# Reshaping a minibinder against AhpD

A cysteine lies at one edge of the binding site on alkyl hydroperoxide reductase AhpD from Sediminivirga luteola. It shares this largely helical surface with nonpolar side chains and many arginines. Our binder is a 93-residue miniprotein. Every structure and binding effect described here is computed, not measured.

Target sequence: MSERLRIDRLHEGPFRALNALLREVRRSTREAGLDRAVAELLCLRVSQLNGCGACIRVHTGFALRAGVSQDRLDLLAGWREARTFSAQERAALEIAEATVLAVPAGEAAGVPGVGLDEESYARLSGLFTEAQFSALLWNAVLISAYNRMTLFSGRE

Starting binder: QELEESDEFFRELRKRIRSSFFSELDEKNNESVIKYYISLFGDDSEEAKKLKNLLRKIAKADDEDERDELFDKFLDLLEEYDYFGIIIFLLSR

In the starting model, the binder's fifth helix rests I88 against that cysteine, target C55, while its first helix lies along target residues 57 to 65. Each step makes one or more swaps in the reference, the best design so far.

## Step 1: Y37W

Y37W gives a predicted interface worse than the reference's. The tyrosine, in the binder's second helix, only grazes target R9, and tryptophan finds no steady partner. The pose shifts, gaining some contacts but pulling binder F9 off target T60 and L64, and binder L13 off target R57. The larger ring may disturb how the helices sit.

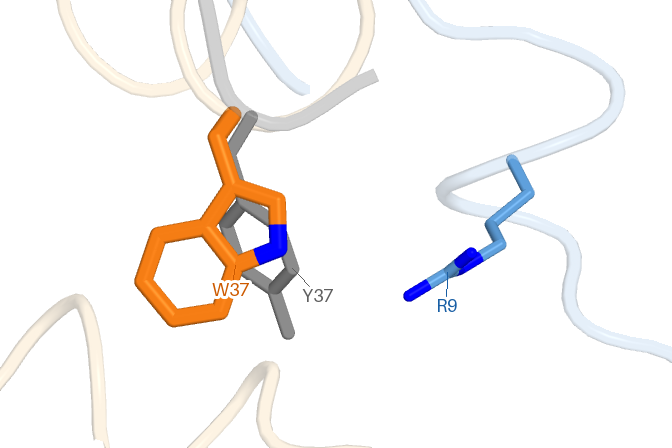
Y37W beside target R9, with the old side chain gray, the new one orange and target residues blue. In every panel, a dashed line is a polar contact in that particular model; the text counts only contacts that most of the models share.

## Step 2: L13E, Y81F and Y83D

This variant is predicted to be the weaker binder. In the first helix, E13 keeps leucine's packing against target R57 and adds a salt bridge. However, F81 loses the tyrosine's backbone hydrogen bond to target R23, while D83 still leans on that arginine. A new charge pair does not guarantee a net gain, though no single swap can be blamed.

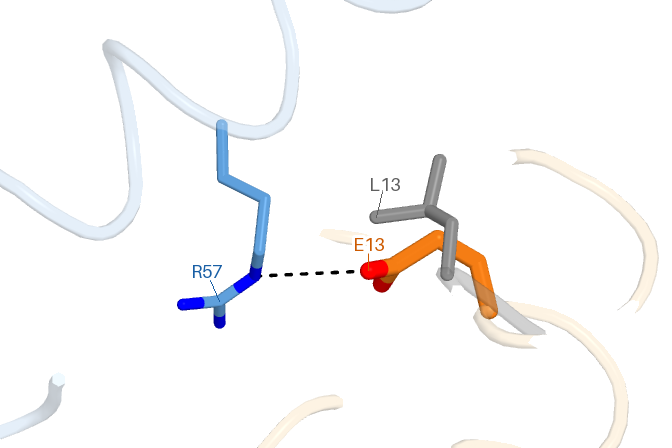
L13E beside target R57.

## Step 3: S6I, E24N and Y36F

With these swaps, predicted affinity falls sharply. No reliable pose emerges, so only the old contacts can guide us. Binder S6 brushes target L64, E24 pairs with target R9, and Y36 hydrogen-bonds to target D8. Removing a charge and a bonding hydroxyl together may be costly.

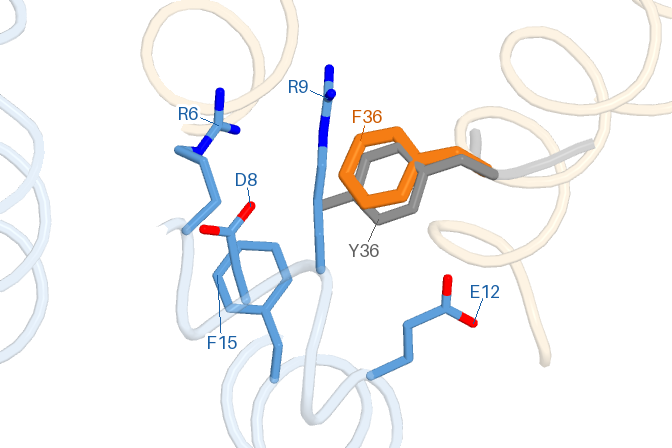
Y36F with target R6, D8, R9, E12 and F15.

## Step 4: L13Y, E79P and I88V

After these swaps, the binder is expected to bind far more loosely, and its placement is uncertain. In the reference, L13 touches target R57, E79 pairs with target R65, and I88 rests on target C55 and Y146. Proline cannot donate a backbone hydrogen bond and could disrupt the fourth helix, but its effect is not isolated.

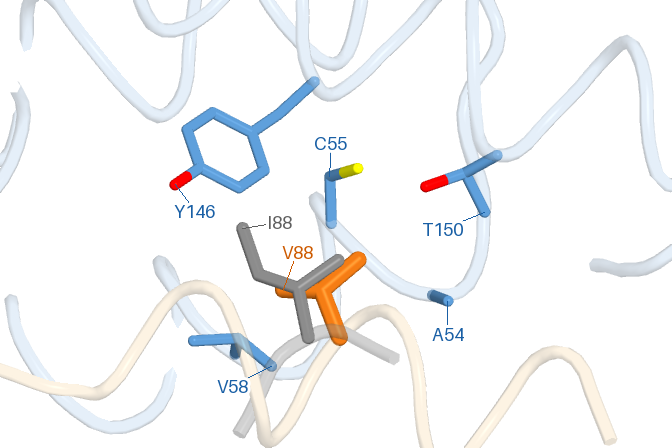
I88V with target A54, C55, V58, Y146 and T150.

## Step 5: I86Q

In the modelled complex, I86Q binds about as favorably as the reference. Glutamine settles against target N19, which isoleucine scarcely reaches, while binder L91 leaves target A54. This fifth-helix position seems to tolerate a polar side chain. The starting design remains the reference.

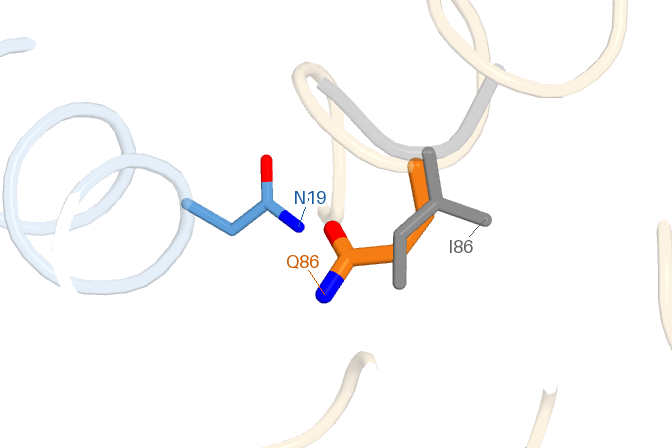
I86Q beside target N19.

## Step 6: L13M, L40D and E79A

The predicted interface for this trio is worse than the reference's. M13 contacts target V58 instead of R57. D40 trades packing on target F15 for a hydrogen bond to target N19, and A79 loses the salt bridge to target R65. One hydrogen bond may be poor payment for a nonpolar contact and a charge pair.

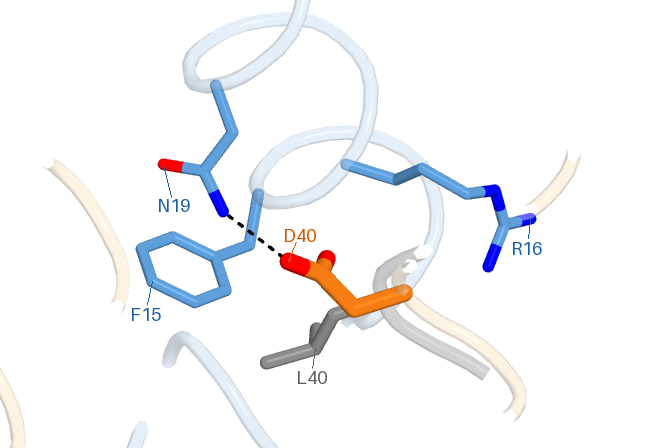
L40D with target F15, R16 and N19.

## Step 7: I88W

The I88W variant is predicted to be neither stronger nor weaker. Tryptophan keeps the contacts with target C55 and Y146 and also reaches V58 and H59. Elsewhere, contacts both form and break, including a lost hydrogen bond from binder S39 to target E12. There appears to be room for bulk but no net reward, so I88 stays.

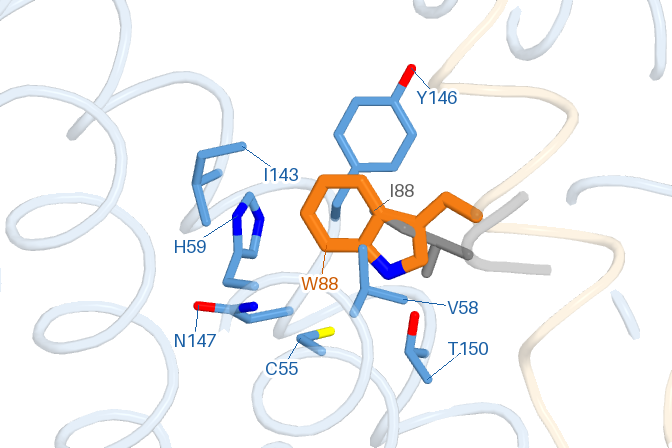
I88W among target C55, V58, H59, I143, Y146, N147 and T150.

## Step 8: L91N

Predicted affinity increases with L91N. Near the end of the fifth helix, leucine simply packs against target A54. Asparagine hydrogen-bonds to that residue's backbone and packs against target V58. Even a nonpolar residue has polar backbone atoms, and a short amide seems well suited to reach them here. This variant becomes the reference.

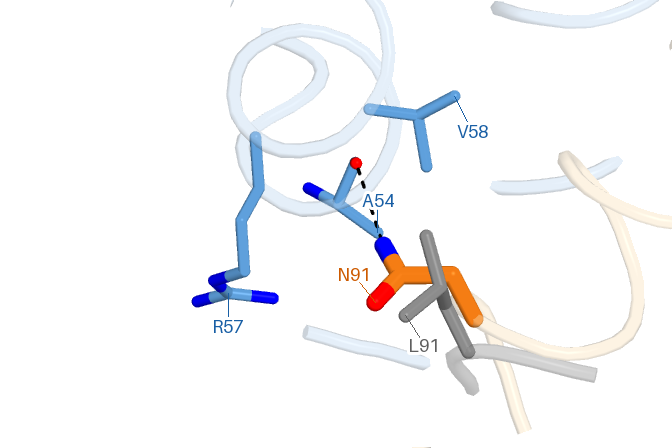
L91N with target A54, R57 and V58.

## Step 9: E2Y

After E2Y, the binder is predicted to bind more loosely. At the start of the first helix, glutamate touches target S69, and tyrosine extends this contact to G67 in the same loop. Further contacts appear elsewhere, so the contacts do not explain the decline. E2 stays.

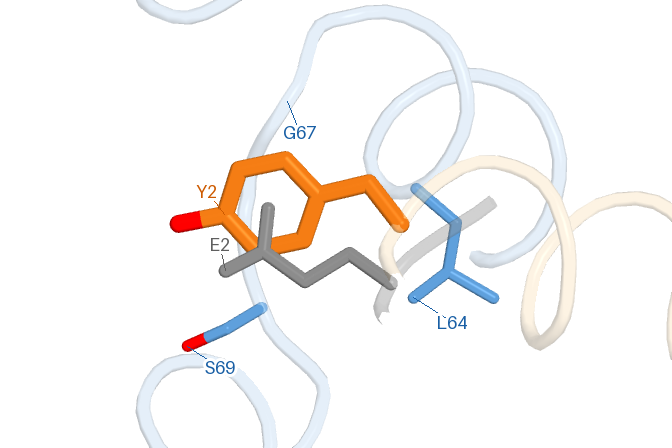
E2Y with target L64, G67 and S69.

## Step 10: F10W, R16I and E79K

In the modelled complex, this variant binds less favorably than the reference. Binder F10 lies against target G61, F62 and R65, whereas W10 holds no steady contact. I16 keeps the packing on target R57 without the like charge, but K79 replaces a salt bridge to target R65 with a positive neighbor. Lost aromatic packing and the charge reversal could each contribute.

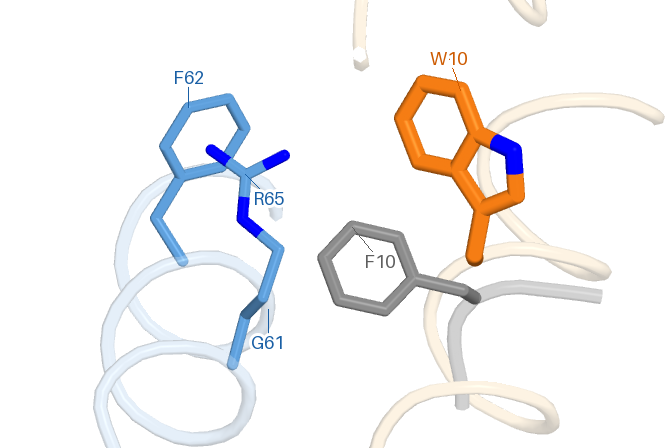
F10W with target G61, F62 and R65.

## Step 11: F9Y, K28Y and F84A

The predicted interface for these swaps is far better than the reference's. Binder Y9 keeps phenylalanine's packing on target R57, T60, G61 and L64 and adds a hydrogen bond to the R57 backbone. Neither residue at binder loop position 28 holds a steady contact, and A84 still touches target R26 and F62 despite its smaller size.

Binder S6 also gains a hydrogen bond to target R65, and binder D7 a salt bridge, although a few other contacts lapse. The tyrosine hydroxyl is a plausible contributor, but credit belongs to the set. All three swaps enter the reference, joining L91N.

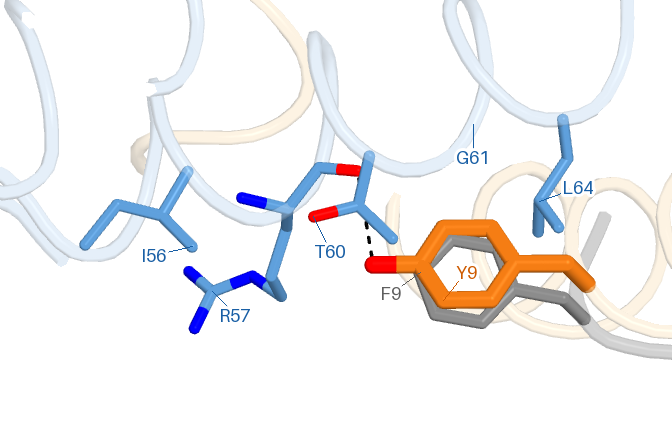
F9Y with target I56, R57, T60, G61 and L64.

## Step 12: F89M

The F89M variant is predicted to be the weaker binder. Phenylalanine, in the fifth helix, packs against target F15 and R155. Methionine keeps F15, reaches target Y146 and makes a backbone hydrogen bond to R155, while binder S6 loses its bond to target R65. A flat, rigid ring may fit between an aromatic residue and an arginine better than a flexible chain does.

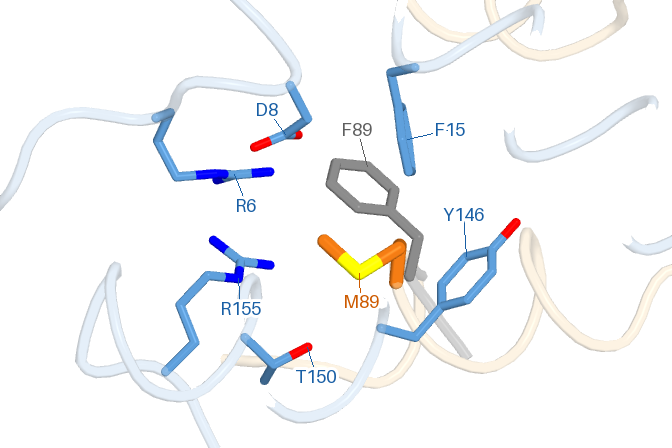
F89M with target R6, D8, F15, Y146, T150 and R155.

## Step 13: S39N

Predicted affinity is about maintained with S39N. In the second helix, asparagine preserves the backbone hydrogen bond to target R16 and adds a bond to target E12, while binder I86 slips off target N19. The new bond may merely replace one to water. The reference keeps S39.

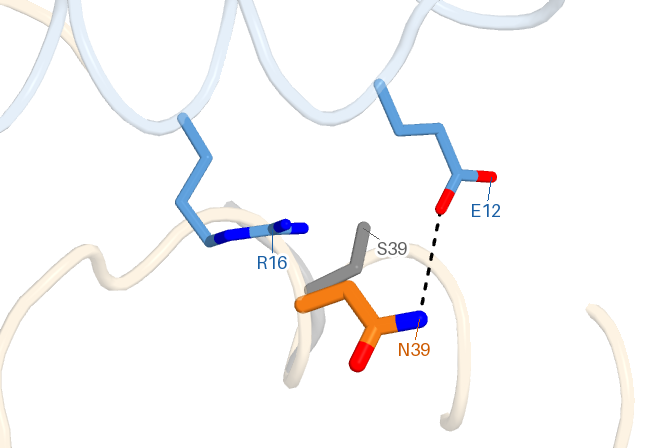
S39N with target E12 and R16.

## Step 14: E2Y, Y36F and E79D

After these swaps, the binder is expected to bind much as before. Y2 reaches target G67 and S69 more firmly than glutamate. F36 loses the hydrogen bond to target D8 but still packs on R9 and E12, and D79 preserves the salt bridge to target R65. Binder S6 and D7 lose their bonds to that arginine.

The reference is unchanged. Because Y36F is tolerated in this setting, it may not explain the large decline in step 3 by itself.

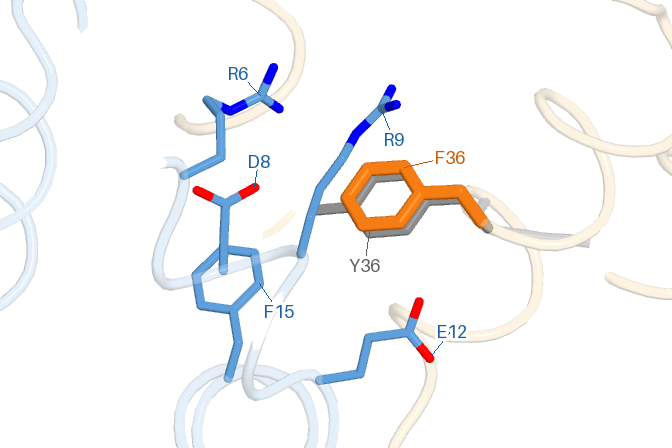
Y36F with target R6, D8, R9, E12 and F15.

## Step 15: S39H, F41Q and E47W

This variant is computed to bind far less favorably than the reference, with no dependable pose. Binder S39 had made a backbone hydrogen bond to target R16, while F41 and E47 only skimmed target R16 and R23, respectively. Such light contacts do not explain the decline, and the swaps may instead disturb the binder's own structure.

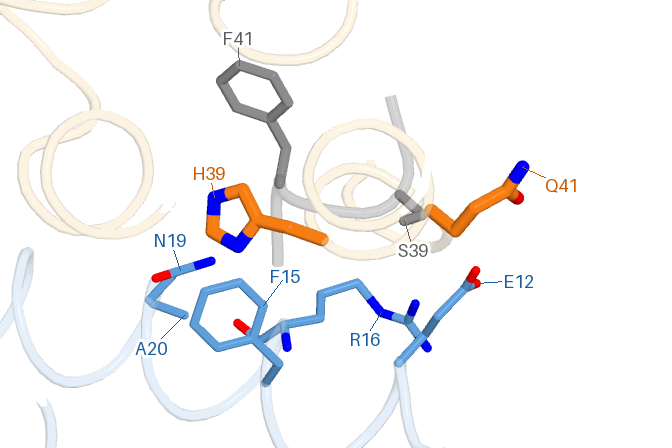
S39H and F41Q, laid onto the reference pose, with target E12, F15, R16, N19 and A20.

## The resulting design

The best design comes from step 11 and carries F9Y, K28Y, F84A and L91N. Its modelled interface is confident, and it is predicted to bind far better than the starting design.

Final binder: QELEESDEYFRELRKRIRSSFFSELDEYNNESVIKYYISLFGDDSEEAKKLKNLLRKIAKADDEDERDELFDKFLDLLEEYDYAGIIIFLNSR

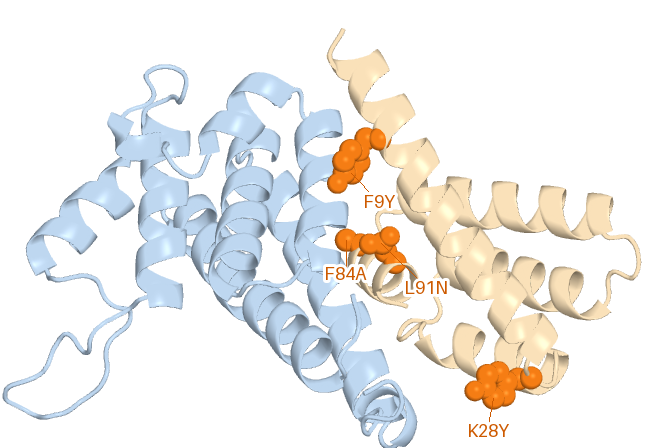
The whole final complex, with the target pale blue, the binder pale orange and side chains that differ from the start as orange spheres.

## What this target wants

The predictions favor packing combined with hydrogen bonds to the target's backbone. Binder N91 bonds to target A54, the only gain traced to a single swap, and binder Y9 does likewise at target R57. Phenylalanine suits binder position 89, against target F15 and R155, and the best design also keeps F10 against target G61 and F62. Leucines at binder positions 13 and 40 cover target R57 and F15, although they were only changed in combinations.

Around this packing, the best model pairs acids with the target's arginines: binder D7 and E79 with R65, E24 with R9, D43 with R23, and D82 with R26 and R30. Binder positions 86 and 88 tolerate glutamine and tryptophan, respectively, and position 39 accepts serine or asparagine.

The predictions discourage tryptophan at binder position 37, methionine at 89 and tyrosine alone at 2, as well as the combinations that remove the acid at 79. Added bulk or extra contacts alone are no assurance of tighter predicted binding.